# Side-chain swaps in a minibinder for an Acinetobacter antitoxin protein

The target is the antitoxin Xre/MbcA/ParS-like toxin-binding domain-containing protein from Acinetobacter.

Target sequence: MNNETDISKSQVLAIAIFNLAEQLQLQEFELALVLDLSKAELSSIINQKELEPDTTAGKRAITLINIYQALFSLTGGDLSWMRQFINSPNKLLDEQTPRSLIQTEHGLSAVLRLLGRLQPH

Starting binder: MEETFRKIRSTFIRQAETLGNDEFAERIRNMSNEELIELIREIIDGVEAGKYKPSNAKSDEQVKLFFALSVMYRALRQPYGDPRELLAFLES

The predicted pose of the binder on its target:
Amino acid sequence: MNNETDISKSQVLAIAIFNLAEQLQLQEFELALVLDLSKAELSSIINQKELEPDTTAGKRAITLINIYQALFSLTGGDLSWMRQFINSPNKLLDEQTPRSLIQTEHGLSAVLRLLGRLQPH
Amino acid sequence: MEETFRKIRSTFIRQAETLGNDEFAERIRNMSNEELIELIREIIDGVEAGKYKPSNAKSDEQVKLFFALSVMYRALRQPYGDPRELLAFLES
């Protein structure tokens, strides 16, 4: 597995996703759903502090980080607004919250697309 | 100058609609350029004064409005640089 030689990438990704979860106040079970992981699988990643980017969980983590970065840019890093956004139902999301939608691959894509509509042009 | 107003108006309308503020989007669509200048001034002054924090909102409707105003403030910074310089330019 050549991704063993990418331990620093796996460590950076794990650190980033755990910091993100803390800042957005995602519970551990919610993060497991976002990453499409069992409880045991997430516990292993937490203990090893490594999340392989080239896996389903890694790709979903990268998408969530892109969502976080877009939201950070739109709010100037204001955690109150970032948290308010993820917890608020949105009409273009069929009155669902970003927090619930990010738990599926389709929902991750929908939330990222929504944030793209908010970019100035 | 007129192109700048058109771009700002278009951006604000899209942002308001995306955040579910359709009535606000319609108001912006119907604003004169002078009214749009007043909105821009209020956005800059209000956001910088902390007026539009979530803790100041008294309803879900105000939360949505305050978030839109905060996003609009950030949009003024990105393509136009300093929002106050942009405001001064529009007022000239």

All structures and binding effects here come from computation, not measurement.

## Around the target's C-terminal tail and Trp81

Problem: The binder takes leucine in place of both Arg14 and Gln78. Arg14 hydrogen-bonds to the backbone of target Arg117 and Gln119, while Gln78 bonds to target Ser73 and rests against Pro120. Is this variant predicted to outperform the starting design?

Solution: No, it underperforms badly, and both swaps are dropped. No reliable bound arrangement emerges. Leucine's side chain cannot form hydrogen bonds, a plausible cause, but neither swap can be blamed alone.

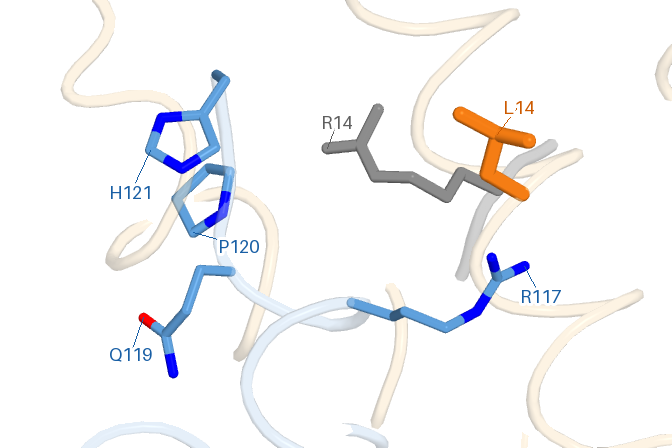
Leucine (orange) in place of Arg14 (gray), overlaid on the earlier pose, with target Arg117, Gln119 and Pro120 (blue). The close-ups each come from a single predicted structure, whose polar contacts are dashed; some don't hold up in repeat predictions, and the text doesn't count them.

Problem: The binder has methionine in place of Phe67, which touches target Trp81 and Phe85, and valine in place of Ala75, which touches target Pro120. How is predicted binding affected?

Solution: Very negatively, so the starting design stays. The binder cannot be placed with confidence. Branched valine may crowd Pro120, or flexible methionine may fit poorly.

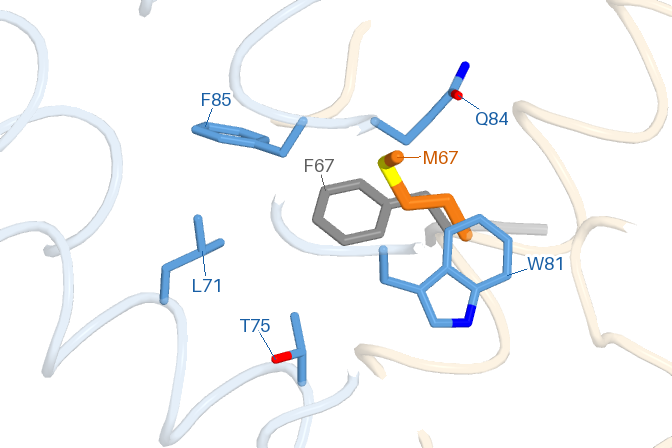
Methionine in place of Phe67, with target Trp81, Gln84 and Phe85.

Problem: Histidine goes in place of binder Arg74, which lies against target Leu74, Thr75 and Gly76, and glutamate in place of Gln78, the partner of target Ser73 and Pro120. Does this leave predicted binding unchanged?

Solution: No, it rises sharply, and this becomes the best design so far. His74 keeps arginine's contacts and adds a hydrogen bond to the backbone of target Thr75. Glu78 stays against Pro120 but loses Ser73. Elsewhere, the backbone of binder Tyr52 bonds to target Trp81, and binder Thr18 stops packing against target Arg117. Compact histidine may suit this site, though the swaps share the credit.

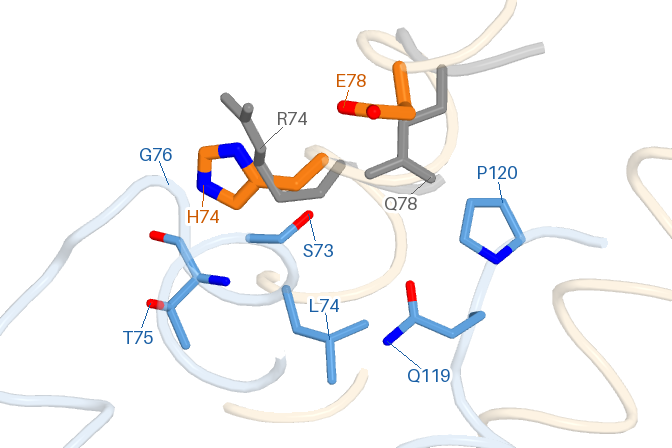
Histidine in place of Arg74 and glutamate in place of Gln78, with target Ser73, Leu74, Thr75, Gly76 and Pro120.

Problem: Binder Pro79 now has no consistent contact with the target. Should leucine in its place be considered a downgrade from the best design so far?

Solution: No, it is a predicted upgrade and is carried forward. Leu79 reaches target Pro120, whose backbone gains a hydrogen bond from binder Lys7. Binder Ser70 loses its packing against target Trp81. Leucine probably helps through its longer nonpolar reach and better fit to a helix.

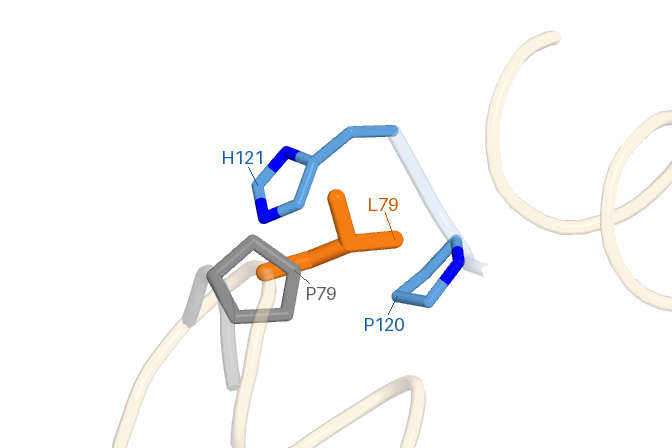
Leucine in place of Pro79, with target Pro120 and His121.

Problem: Binder Gln15 leans on target Leu118 and hydrogen-bonds to its backbone. Does isoleucine in place of Gln15 enhance binding?

Solution: No, it greatly reduces predicted binding, so Gln15 stays. No convincing complex forms in the model. Isoleucine offers packing but no side-chain hydrogen bond, suggesting that glutamine's amide or unbranched shape matters.

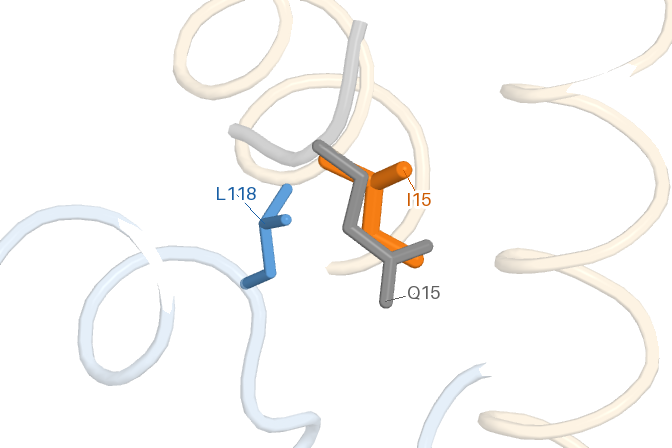
Isoleucine in place of Gln15, overlaid on the earlier pose, with target Leu118.

## Nonpolar side chains in and around the interface

Problem: Binder Val71 only grazes target Leu74. Does a variant with isoleucine in its place outperform the best design so far?

Solution: No, they are predicted to perform alike, and Val71 stays. The extra carbon lets Ile71 settle against target Leu74, but this packing apparently adds little.

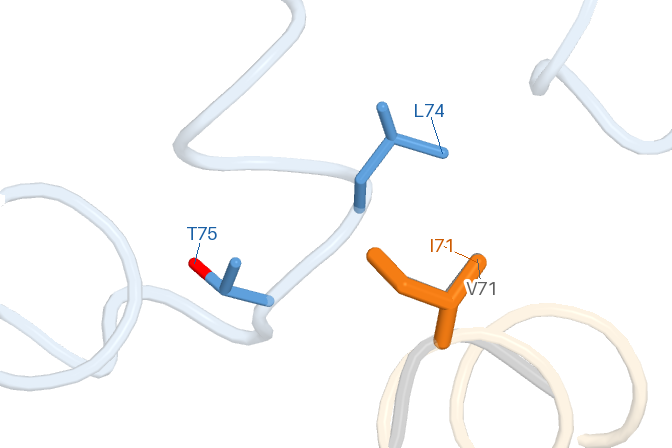
Isoleucine in place of Val71, with target Leu74 and Thr75.

Problem: The binder takes tyrosine in place of both Leu19, which touches target Leu118, and Phe67, now against target Thr75, Trp81 and Phe85. What happens to computed binding?

Solution: It suffers greatly, and neither swap is kept. The binder's placement becomes uncertain. A bulky ring at 19 may crowd the interface, or a hydroxyl at 67 may be buried without a partner.

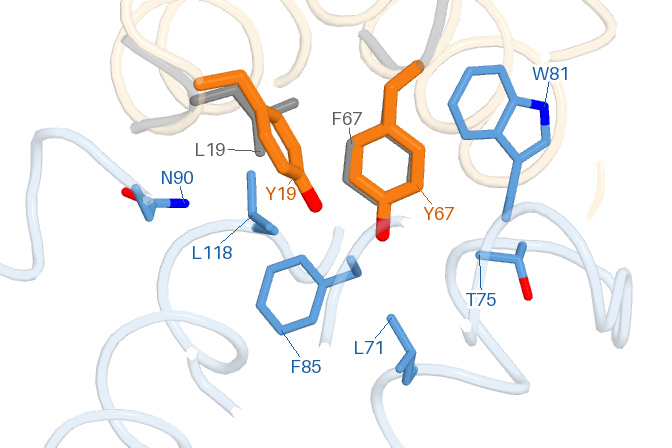
Tyrosine in place of Leu19 and Phe67, with target Trp81, Phe85, Asn90 and Leu118.

Problem: Leucine goes in place of binder Phe67, removing the ring that meets target Thr75, Trp81 and Phe85. Is predicted binding unchanged?

Solution: Yes, essentially, and Phe67 is retained. Leu67 holds only the Trp81 contact, so an aromatic ring seems unnecessary here.

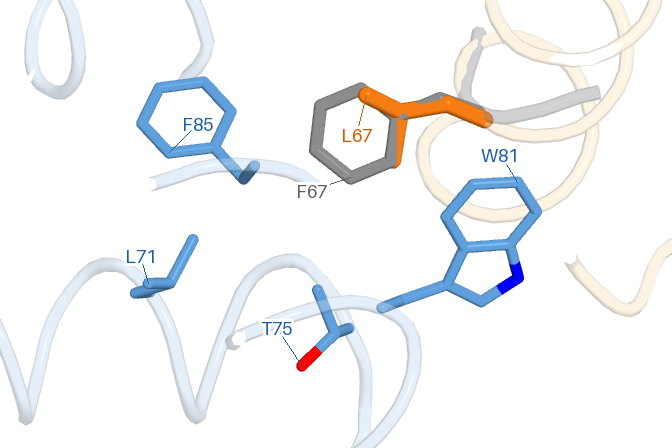
Leucine in place of Phe67, with target Thr75, Trp81 and Phe85.

Problem: Phe24, in the binder's second helix, makes no lasting target contact. Does leucine in its place count as a downgrade?

Solution: No, the prediction is a lateral move, and Phe24 stays. Leu24 also lacks a regular target partner, which probably explains the tolerance.

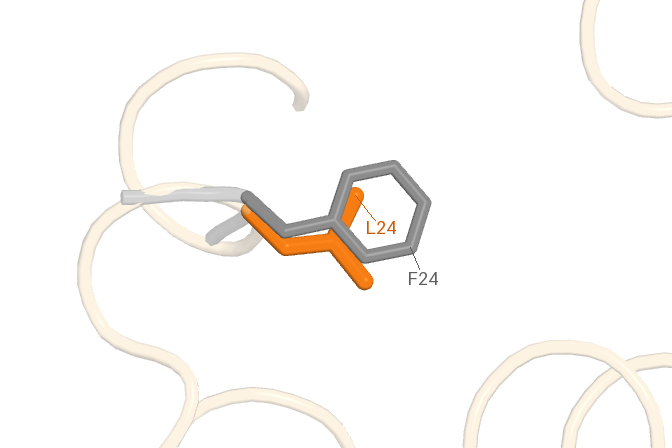
Leucine in place of Phe24, with no target residue near enough to draw.

## Charged side chains beside the target's tail

Problem: Binder Arg14 hydrogen-bonds to the backbone of target Arg117 and Gln119. Does lysine in its place strengthen binding?

Solution: No, modelled binding is about the same, and Arg14 stays. Lys14 loses both bonds and instead lies against Arg117. Those bonds thus appear dispensable, at least when a long, positive side chain remains.

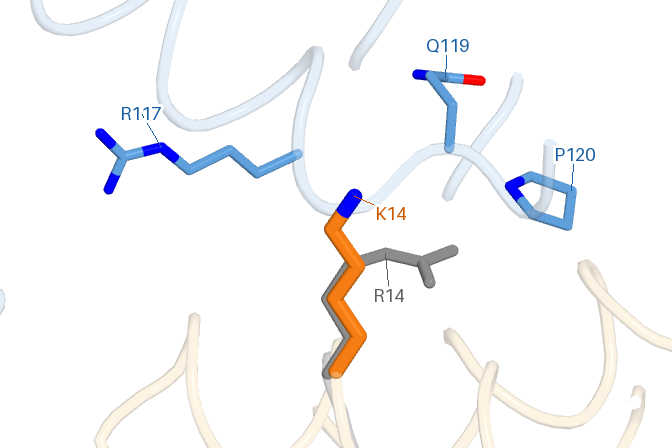
Lysine in place of Arg14, with target Arg117, Gln119 and Pro120.

Problem: Binder Glu78 now touches target Pro120 and His121 and hydrogen-bonds to the latter. Does lysine in place of Glu78 beat the best design so far?

Solution: No, the two are predicted to be level, and Glu78 stays. Lys78 keeps Pro120 and bonds to target Ser73 and Gln119, while binder Lys7 loses its bond to Pro120. Since either charge serves, the earlier gain is unlikely to depend on a negative charge here.

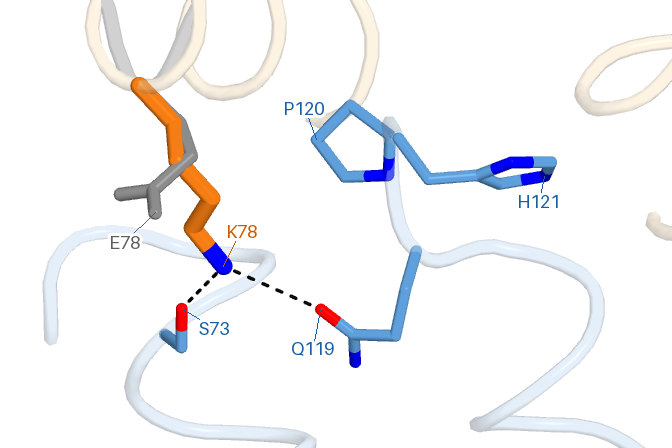
Lysine in place of Glu78, with target Ser73, Gln119, Pro120 and His121.

## The target surface from Leu74 to Gln84

Problem: Binder Val63 sits against target Trp81 and Gln84. Does glycine in its place leave binding as it is?

Solution: Yes, the prediction hardly moves, and Val63 stays. Gly63 only brushes Trp81, so valine's packing seems to contribute little.

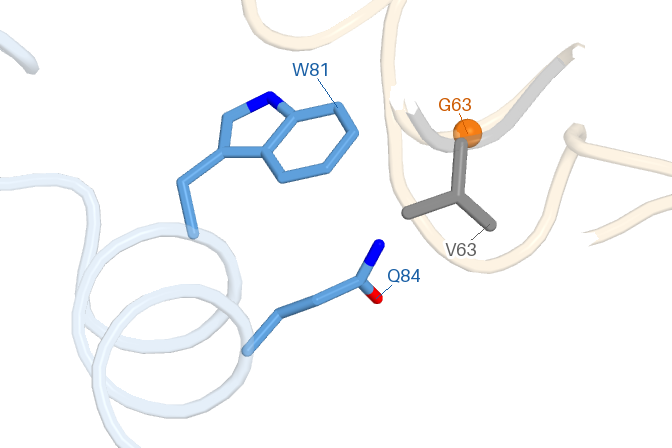
Glycine in place of Val63, with target Trp81 and Gln84.

Problem: Glutamate goes in place of binder Val71, which lies just within reach of target Leu74. Is this a step down from the best design so far?

Solution: Yes, a steep predicted downgrade, and the swap is discarded. The model finds no dependable binding arrangement. Valine and isoleucine both work here, so the likely cost is forcing a charge into nonpolar surroundings.

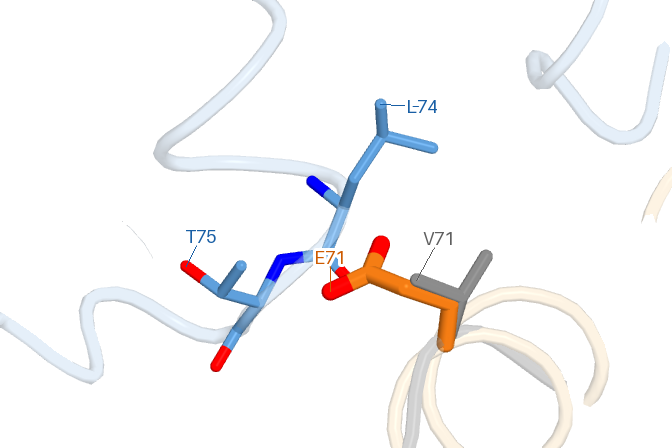
Glutamate in place of Val71, overlaid on the earlier pose, with target Leu74 and Thr75.

Problem: The binder takes arginine in place of Lys53, a loop residue skimming target Trp81, and glutamate in place of Ser70, which hydrogen-bonds to that tryptophan. Does the pair enhance binding?

Solution: No, computed binding is essentially unaltered, and neither is kept. Arg53 still skims Trp81. Glu70 trades the hydrogen bond for packing and sits near the like charge of target Asp78, while binder Tyr52 loses its bond to Trp81. These contacts do not clearly explain the even result.

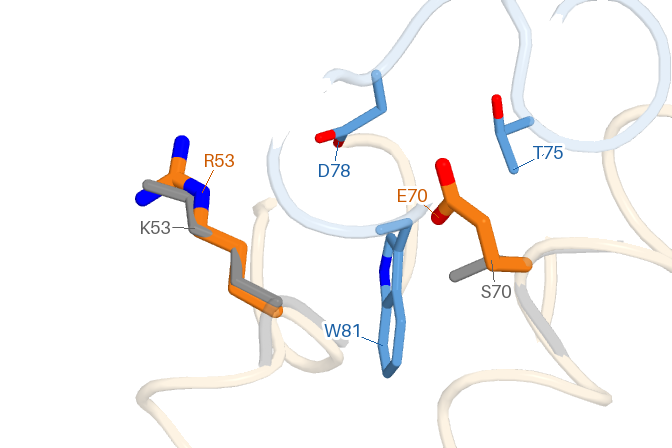
Glutamate in place of Ser70 and arginine in place of Lys53, with target Thr75, Asp78 and Trp81.

## Near the target's Asn90 loop

Problem: Binder Leu19 rests on target Leu118. Does a variant with valine in its place outperform the best design so far?

Solution: No, their predicted binding is similar, and Leu19 stays. Val19 only grazes target Asn90 and Leu118. New packing of binder Thr18 against target Arg117, and binder Pro54 against target Gln84, may compensate.

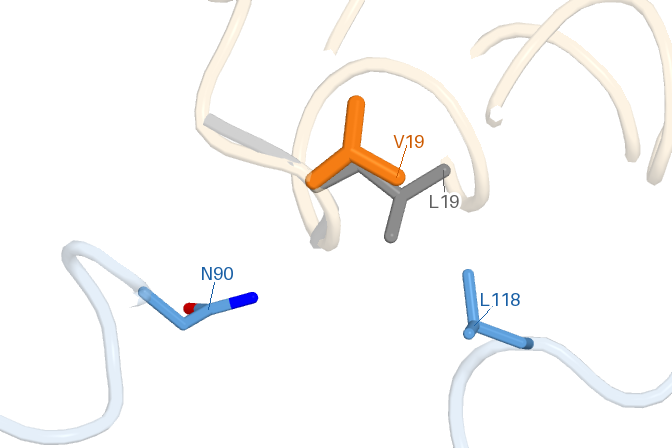
Valine in place of Leu19, with target Asn90 and Leu118.

Problem: Binder Asp22 forms a salt bridge with target Lys91. How is predicted binding affected by threonine in its place?

Solution: It isn't, really, and Asp22 stays. Thr22 makes no persistent target contact, while binder Val71 gains packing against target Leu74. The bridge may be worth little because water competes for both charges.

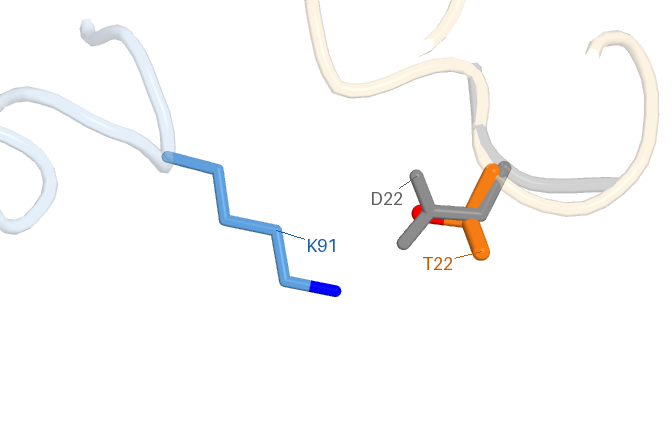
Threonine in place of Asp22, with target Lys91.

## The whole interface

The best design overall has histidine in place of Arg74, glutamate in place of Gln78 and leucine in place of Pro79. It is predicted to bind far better than the start, with a confidently modelled interface.

Final binder: MEETFRKIRSTFIRQAETLGNDEFAERIRNMSNEELIELIREIIDGVEAGKYKPSNAKSDEQVKLFFALSVMYHALRELYGDPRELLAFLES

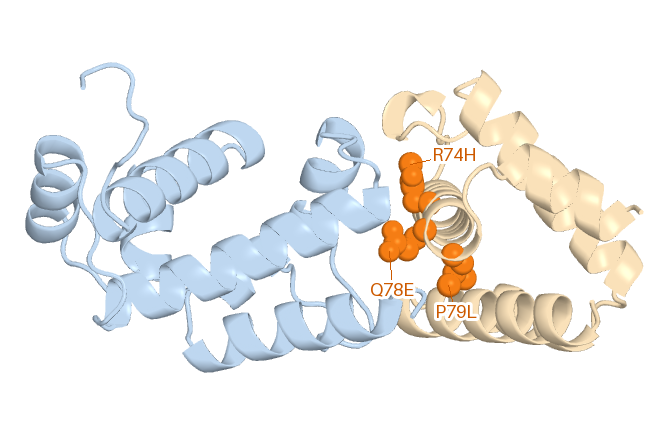
The final complex, with the target pale blue, the binder pale orange and the changed side chains His74, Glu78 and Leu79 as orange spheres.

The predictions favor a binder that holds the target's tail with its first and fourth helices while covering the surface around target Trp81. At the tail, they favor binder Gln15, bonded to the backbone of target Leu118, and leucine over proline at 79, against target Pro120. They also favor binder His74 beside target Thr75, tested only alongside a change at 78, where a long side chain of either charge serves.

Binder position 71 suits nonpolar valine or isoleucine, 67 accepts phenylalanine or leucine, 19 leucine or valine, and 14 arginine or lysine. Positions 22, 24, 53, 63 and 70 tolerate the swaps tried without gaining from them.

The predictions argue against isoleucine at 15 and glutamate at 71. They also disfavor three pairs whose members are untested alone: leucines at 14 and 78, methionine at 67 with valine at 75, and tyrosines at 19 and 67.